The starting design was a 124-residue nanobody (VHH) directed at a DUF1659 domain-containing protein from Lactobacillaceae.

Target: MQTNWQKTTITFILGTDDQPAKITLQHAIAAPDAKQVAAFGGYLAGLTGLPFRTALVATQNAVA

Starting nanobody: QVQLVESGGGLVQPGGSLRLSCAASGFISSIRIMAWFRQAPGKEREGVSWLAVRRGKTTYVDSVKDRFTISRHNANNTVYLQMNMLKPEDTAIYYCAAFALLRGSGVKDYTNYWGQGTQVTVSS

Predicted starting complex, target first:
Amino acid sequence: MQTNWQKTTITFILGTDDQPAKITLQHAIAAPDAKQVAAFGGYLAGLTGLPFRTALVATQNAVA
Amino acid sequence: QVQLVESGGGLVQPGGSLRLSCAASGFISSIRIMAWFRQAPGKEREGVSWLAVRRGKTTYVDSVKDRFTISRHNANNTVYLQMNMLKPEDTAIYYCAAFALLRGSGVKDYTNYWGQGTQVTVSS
């Protein structure tokens, strides 16, 4: 079975229960590592003033 | 609904300077963060600098701090990246990105748009 990477989307979850937010990064790099994702989440938190909570990584691959 | 067009790339010697521009069009009033990313040959795309549009706060990755400046002119919806003291390691395609607010109530929902990129080459 052959798989070919198509796209990766990262959804950054920020804010609090009272002020929840999500920031979606379309067309991210393939296979982002946890340190890269955490660093970017930190930048977004600083820019928005909302605490970074977690990130969800979704990858789509085509199967031949 | 947001289109981004980068310009200002080119060939420059080490130690030189370039100023990149990113012109935004479409639903520009929804934009909340403007950013620059880059992708060097054989490398993965990486973030470089960010600007919070309303608050004016900026952030830079360590490798470009004190050399690169992100700025914005409200009147023409253009974001700039002033790149000084350029090094061969800065050679890359530079992409503009915008993070726009899709829904501002309940769970605030932002998404991004990419430009097509502009080439910067730092070589003797």
């Amino acid at each position: 079975m052959q798989t070919n990477w198509q796209k990766t989307t990262i959804t950054f979850i920020l804010g609090t229960d009272d002020q929840p937010a999500k920031i979606t990064l379309q067309h991210a790099i393939a296979a982002p590592d946890a340190k890269q994702v955490a660093a970017f989440g930190g930048y977004l938190a600083g820019l928005t003033g909302l605490p970074f909570r977690t990130a969800l990584v979704a990858t789509q691959n085509a199967v031949a | 609904q947001v289109q981004l067009v980068e310009s200002g790339g080119g060939l420059v010697q080490p130690g030189g300077s370039l100023r990149l521009s990113c012109a935004a069009s479409g639903f520009i009033s929804s934009i909340r963060i403007m950013a620059w990313f880059r992708q060097a040959p054989g490398k993965e795309r990486e973030g470089v600098s960010w600007l919070a549009v309303r608050r004016g706060k900026t952030t830079y990755v360590d490798s470009v701090k004190d050399r690169f400046t992100i700025s914005r002119h409200n009147a023409n919806n253009t974001v700039y990246l002033q790149m000084n003291m350029l090094k061969p390691e800065d050679t890359a395609i530079y992409y503009c990105a915008a993070f726009a607010l899709l829904r501002g109530s309940g769970v605030k929902d932002y998404t991004n748009y990419w430009g097509q990129g502009t080439q910067v080459t730092v070589s003797s």

Numbering is sequential along each chain rather than by an antibody scheme. The binder's CDR3 lay alongside the target strand running from P20 to L25, pairing with it through backbone hydrogen bonds. CDR2, I33 of CDR1 and nearby framework residues covered a target helix bearing F40, Y43 and L47, while the binder's E44, R45 and W114 met the target loop from Q26 to I29. All structures were modeled, and the binding effects estimated from them have not been tested experimentally. Each variant was made from the reference, the best design up to that point, initially the starting nanobody.

The first variant combined L51→I, R55→H and N112→G, and predicted affinity fell sharply. No reliable binding pose emerged. L51 had only grazed target L47, but R55 had hydrogen-bonded to the target backbone at T48, and N112 had joined target T24, L25 and Q26. Histidine lacks arginine's reach and glycine has no side chain, so either could have weakened an attachment.

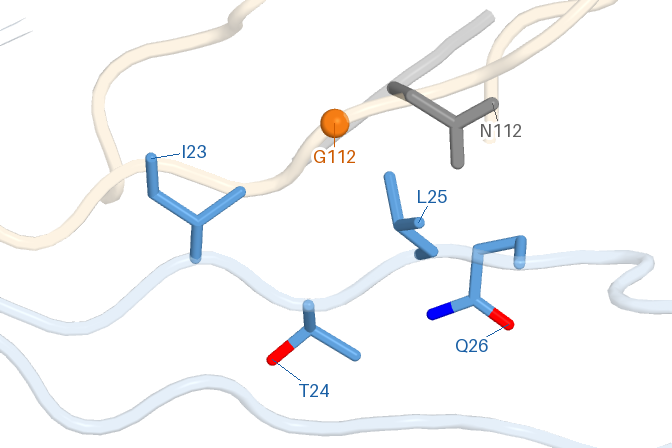
N112→G beside target T24, L25 and Q26, with the old side chain gray, the new residue orange and the target blue. The close-ups each come from a single predicted structure, whose polar contacts are dashed; the discussion ignores those that don't recur across predictions.

A52→I, K108→V and D109→L together gave a large predicted loss, and the model could not place the binder with confidence. K108 had paired its backbone with target P20 and K22, while D109 had rested against that K22. Removing an acid beside a lysine may have cost some attraction, or isoleucine may have been too bulky at 52, next to target L47.

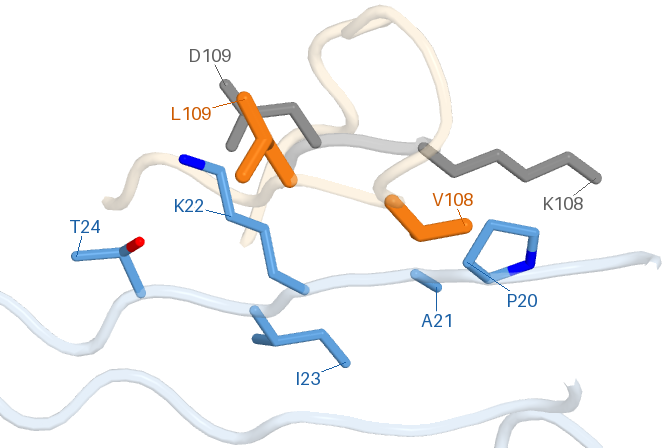
K108→V and D109→L near target P20 to T24, with the variant laid onto the earlier design's pose.

With T59→M, F99→T and V107→F, predicted affinity dropped steeply. The pose became uncertain. F99 had bridged the target's strand and helix by contacting I23, L25 and F40, a hydrophobic patch that a small polar threonine would cover poorly. Larger side chains also replaced T59, against target Y43, and V107, against target P20 and A21, so the cause was not isolated.

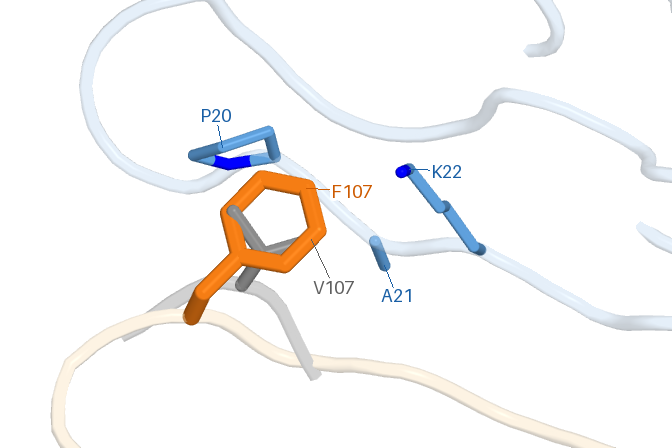
V107→F beside target P20, A21 and K22.

The next variant carried F99→V, G106→M and Y110→R. The predicted loss was large, with no dependable pose. Valine kept position 99 hydrophobic but offered less reach, and arginine put a charge where Y110 had lain against target I23. Both could have thinned the nonpolar cover over the strand. Replacing G106, which skimmed target P20, may also have restricted the loop.

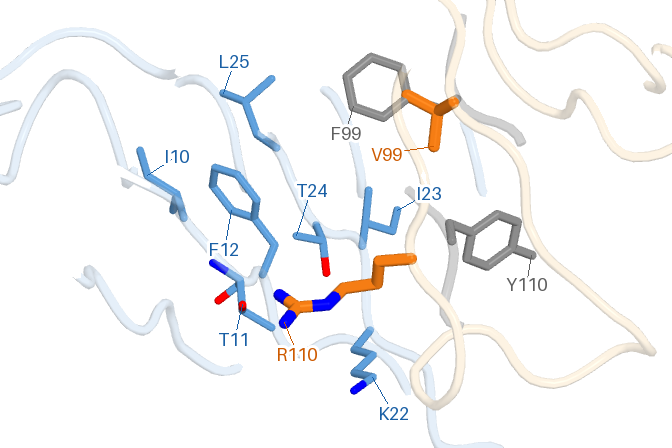
Y110→R and F99→V near target F12, I23 and L25, with the variant laid onto the earlier design's pose.

I33→Y, A52→G and T59→Y lowered predicted affinity greatly. All three positions had faced the target helix, with I33 and, more faintly, A52 at L47 and T59 at Y43. The tyrosines may have crowded that surface, though the variant's placement was too uncertain to show it.

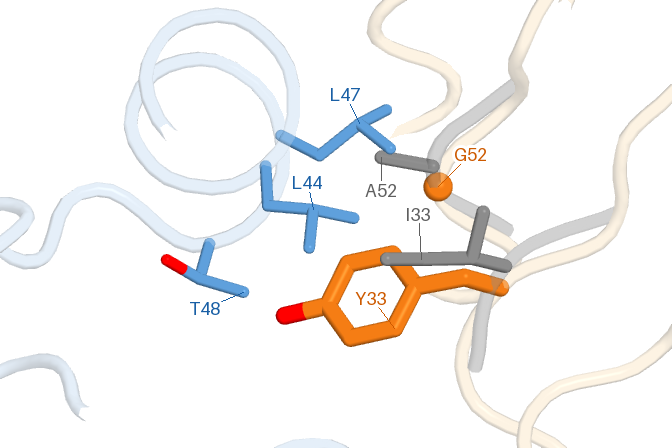
I33→Y and A52→G near target L44, L47 and T48.

A large predicted loss followed K108→S, T111→D and N112→I, and the binder found no convincing position. T111 had hydrogen-bonded to target Q26, and N112 to that residue's backbone. Aspartate cannot donate a side-chain hydrogen bond as threonine can, and isoleucine has no polar group, so this end of CDR3 may have lost its hold. Serine also shortened the side chain next to target A21.

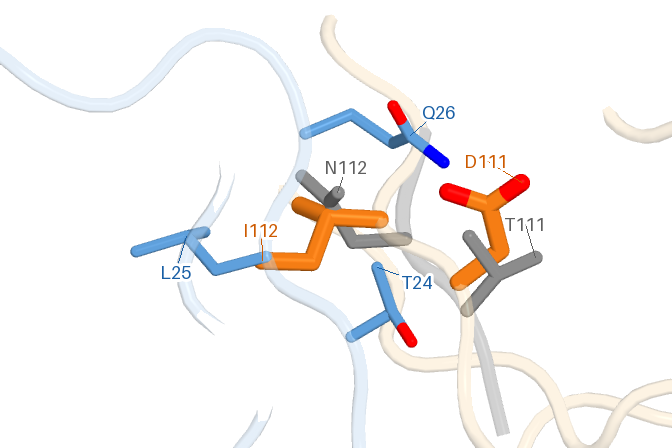
N112→I and T111→D at target T24, L25 and Q26, with the variant laid onto the earlier design's pose.

When G106→V, K108→W and N112→W were combined, predicted affinity fell a long way. No trustworthy complex was obtained. K108 and N112 had held opposite ends of the pairing with the target strand, and bulky indole rings there may have kept the backbones apart. Valine at 106 would also allow fewer loop conformations than glycine.

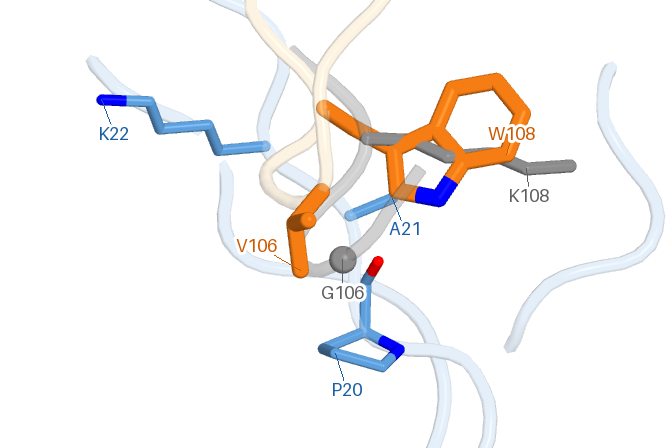
K108→W and G106→V near target P20, A21 and K22, with the variant laid onto the earlier design's pose.

K57→F, a single substitution in CDR2, raised predicted affinity. The lysine had lain against target G46 and hydrogen-bonded to its backbone, whereas the phenylalanine only brushed target G46 and L47. A flat nonpolar ring may suit the helix surface left open by a glycine, but such light contact did not fully explain the gain. This variant became the reference.

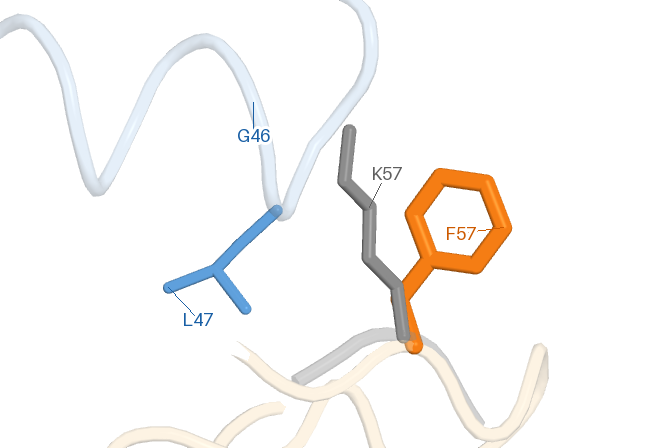
K57→F beside target G46 and L47.

F57→Q, T59→F and T111→N produced a large predicted loss and left the pose unresolved. Glutamine put a polar group back near target G46 and L47, and phenylalanine added bulk where T59 had met target Y43. Asparagine changed the shape of the residue bonding to target Q26. Any of these could have contributed.

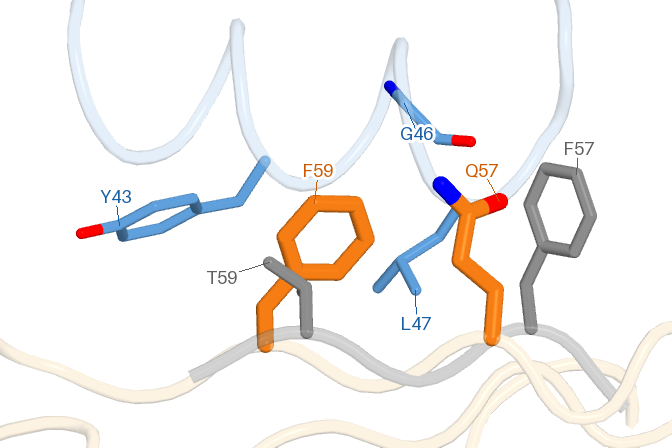
T59→F and F57→Q near target Y43, G46 and L47.

On its own, K108→L caused a steep fall in predicted affinity. Like the lysine, the leucine kept backbone hydrogen bonds to target P20 and K22 and lay against target A21. The side chain lost its charge, but the unchanged contacts offered no explanation for the result.

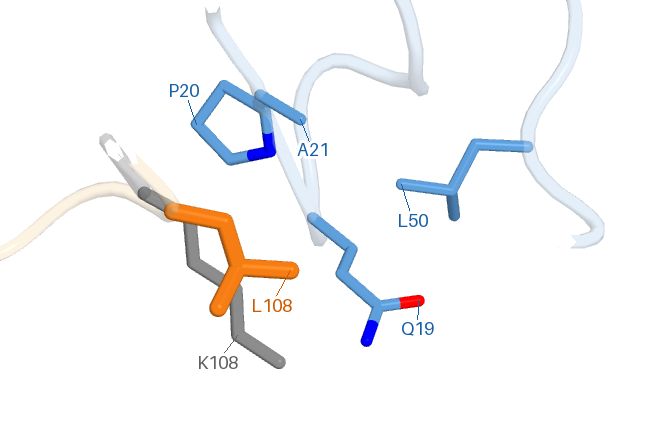
K108→L among target Q19, P20, A21 and L50.

Predicted affinity fell with A52→G. In the reference, the alanine sat against target L47, and the glycine made only marginal contact there. The methyl group probably filled a small hydrophobic gap, and its removal may also have loosened CDR2.

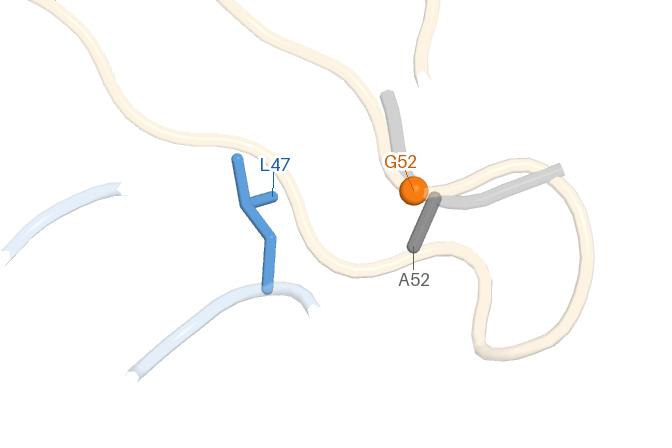
A52→G beside target L47.

Combining F57→I, Y110→R and N112→W brought a large predicted loss. The binder could not be positioned reliably. The variant removed the rings near target G46 and I23 and added a bulky one where asparagine had met target L25 and Q26. Both CDR3 substitutions had appeared in earlier losses, but neither had been tried alone.

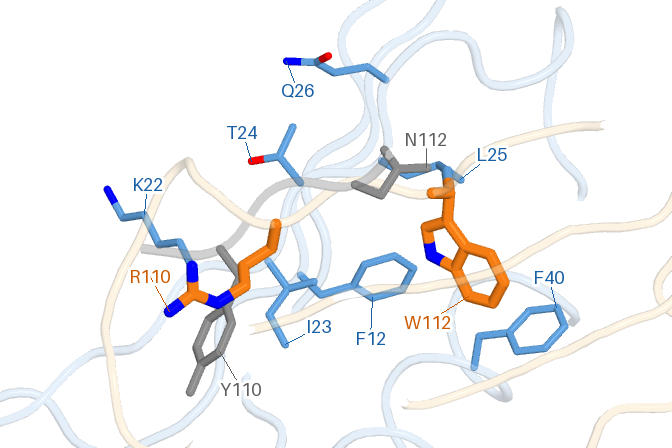
N112→W and Y110→R near target F12, I23, L25, Q26 and F40.

A100→V, K108→L and D109→M together gave a predicted gain. L108 preserved the backbone bonds to target P20 and K22 and the contact with A21, and now also reached target Q19. The backbone of binder G106 gained a hydrogen bond to that Q19, and V107 came against target K22, while N112 lost its backbone pairing with target T24. M109 touched K22 more lightly than the aspartate had, and position 100 made no consistent target contact before or after.

Since K108→L alone had given a large predicted loss, its companions evidently mattered, perhaps by reshaping CDR3 so that it settled closer to target Q19. Their separate roles were unknown. All three substitutions entered the reference.

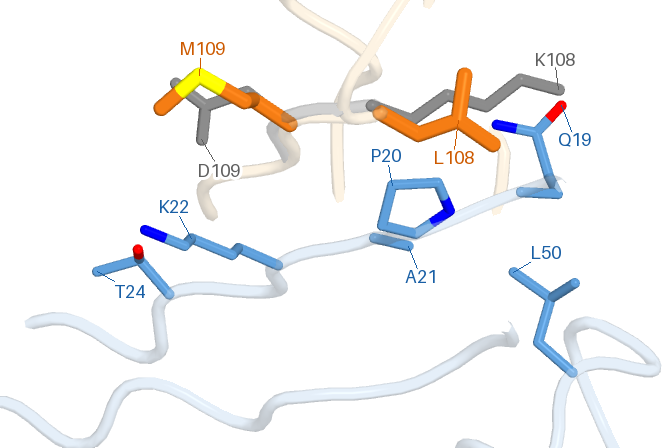
K108→L and D109→M near target Q19 to K22, T24 and L50.

The substitution L108→F lowered predicted affinity. Phenylalanine retained the backbone pairing and the contact with target A21, but no longer met target Q19. The bond from binder G106 to Q19 also disappeared, and N112 regained its pairing with target T24. The rigid ring seemed to undo much of the loop arrangement seen with leucine.

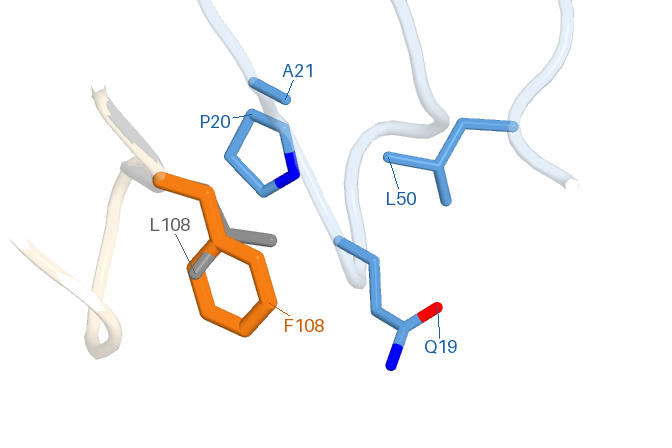
L108→F among target Q19, P20, A21 and L50.

For F57→K, R103→D and N112→T, the predicted loss was large, and no well-defined pose remained. F57, which by then rested fully against target G46 and L47, reverted to the lysine it had earlier outperformed. N112 gave up its amide near target L25 and Q26. R103 had no regular target contact, so any effect of its charge reversal was probably indirect.

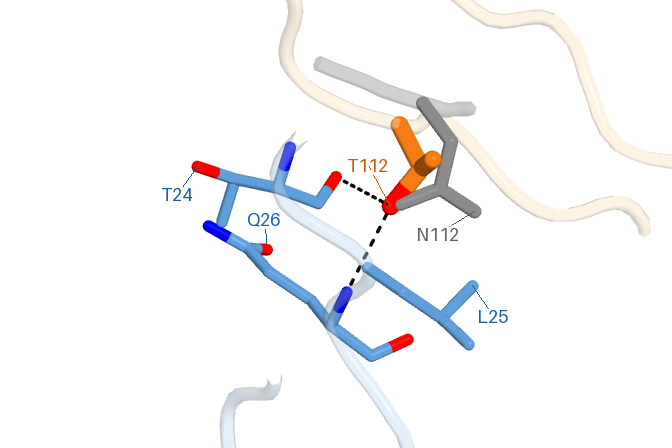
N112→T beside target T24, L25 and Q26.

Predicted affinity rose with W50→Y in CDR2. The tyrosine contacted target F40, Y43 and L47, just as the tryptophan had. A smaller aromatic ring may have fitted more comfortably among these helix side chains, although the contacts themselves did not distinguish the two. The substitution was carried into the reference.

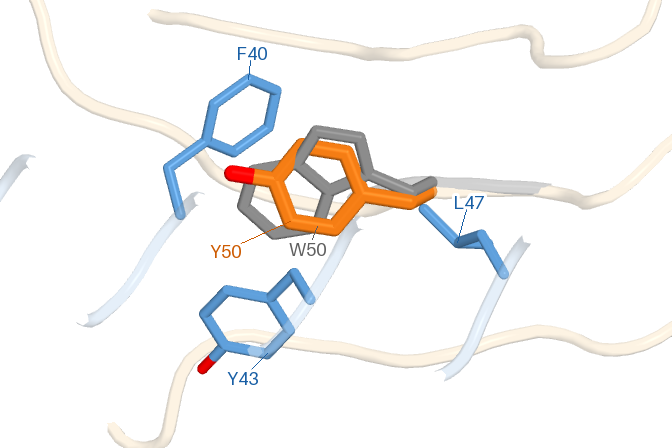
W50→Y against target F40, Y43 and L47.

N112→T by itself led to a large predicted loss. Threonine kept the asparagine's contact with target L25 and a hydrogen bond to the backbone of Q26, and it added bonds to the target backbone at T24. However, framework residue R45 lost its hydrogen bond to the backbone of target H27. The shorter, branched side chain may have favored local strand pairing at the expense of the neighboring framework's fit.

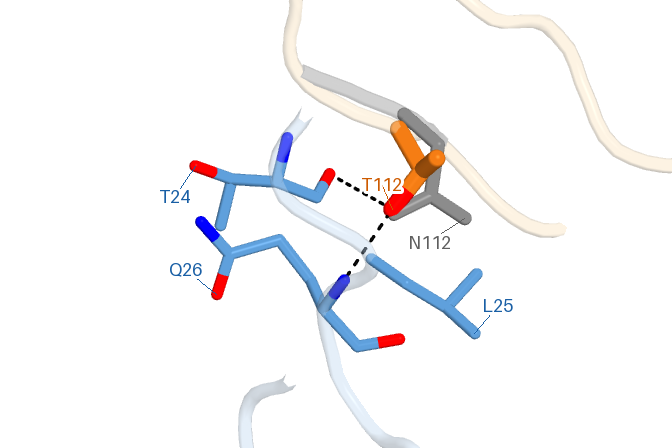
N112→T at target T24, L25 and Q26.

The best design overall was the reference carrying W50→Y, K57→F, A100→V, K108→L and D109→M. Its predicted affinity was far above that of the start, and its interface was modeled with confidence.

Final nanobody: QVQLVESGGGLVQPGGSLRLSCAASGFISSIRIMAWFRQAPGKEREGVSYLAVRRGFTTYVDSVKDRFTISRHNANNTVYLQMNMLKPEDTAIYYCAAFVLLRGSGVLMYTNYWGQGTQVTVSS

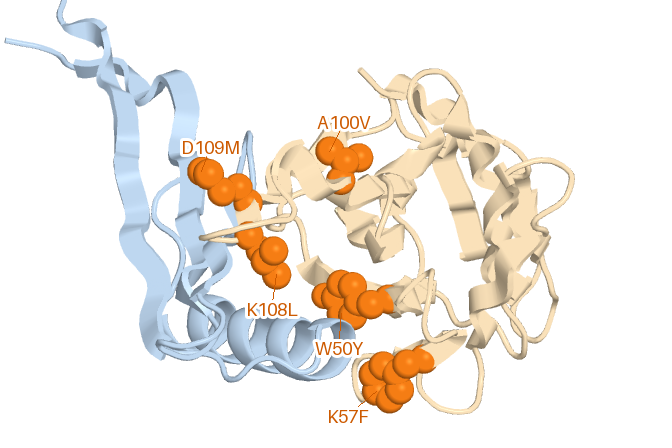
The whole final complex, with the target pale blue, the binder pale orange and the side chains that differ from the start as orange spheres.

Along the target strand, the predictions favored a CDR3 paired through the backbones of 108 and 110, with G106 and L108 reaching target Q19. Leucine at 108 was favored only alongside V100 and M109, and it outperformed phenylalanine in that setting. Aromatic F99 and Y110 covered the target's hydrophobic patch around I23, and polar T111 and N112 engaged target Q26, flanked by framework R45 and W114. Every variant that changed 99, 110, 111 or 112 gave a large predicted loss, though only N112→T was isolated.

On the target helix, the predictions favored nonpolar surfaces of suitable size: tyrosine over tryptophan at binder position 50, phenylalanine over lysine at 57, and alanine over glycine at 52. They argued against removing that methyl beside target L47, enlarging 108 to a ring, or trading away N112, even for extra hydrogen bonds. Larger side chains at 33 and 59 also looked unpromising, on the weaker evidence of combined substitutions.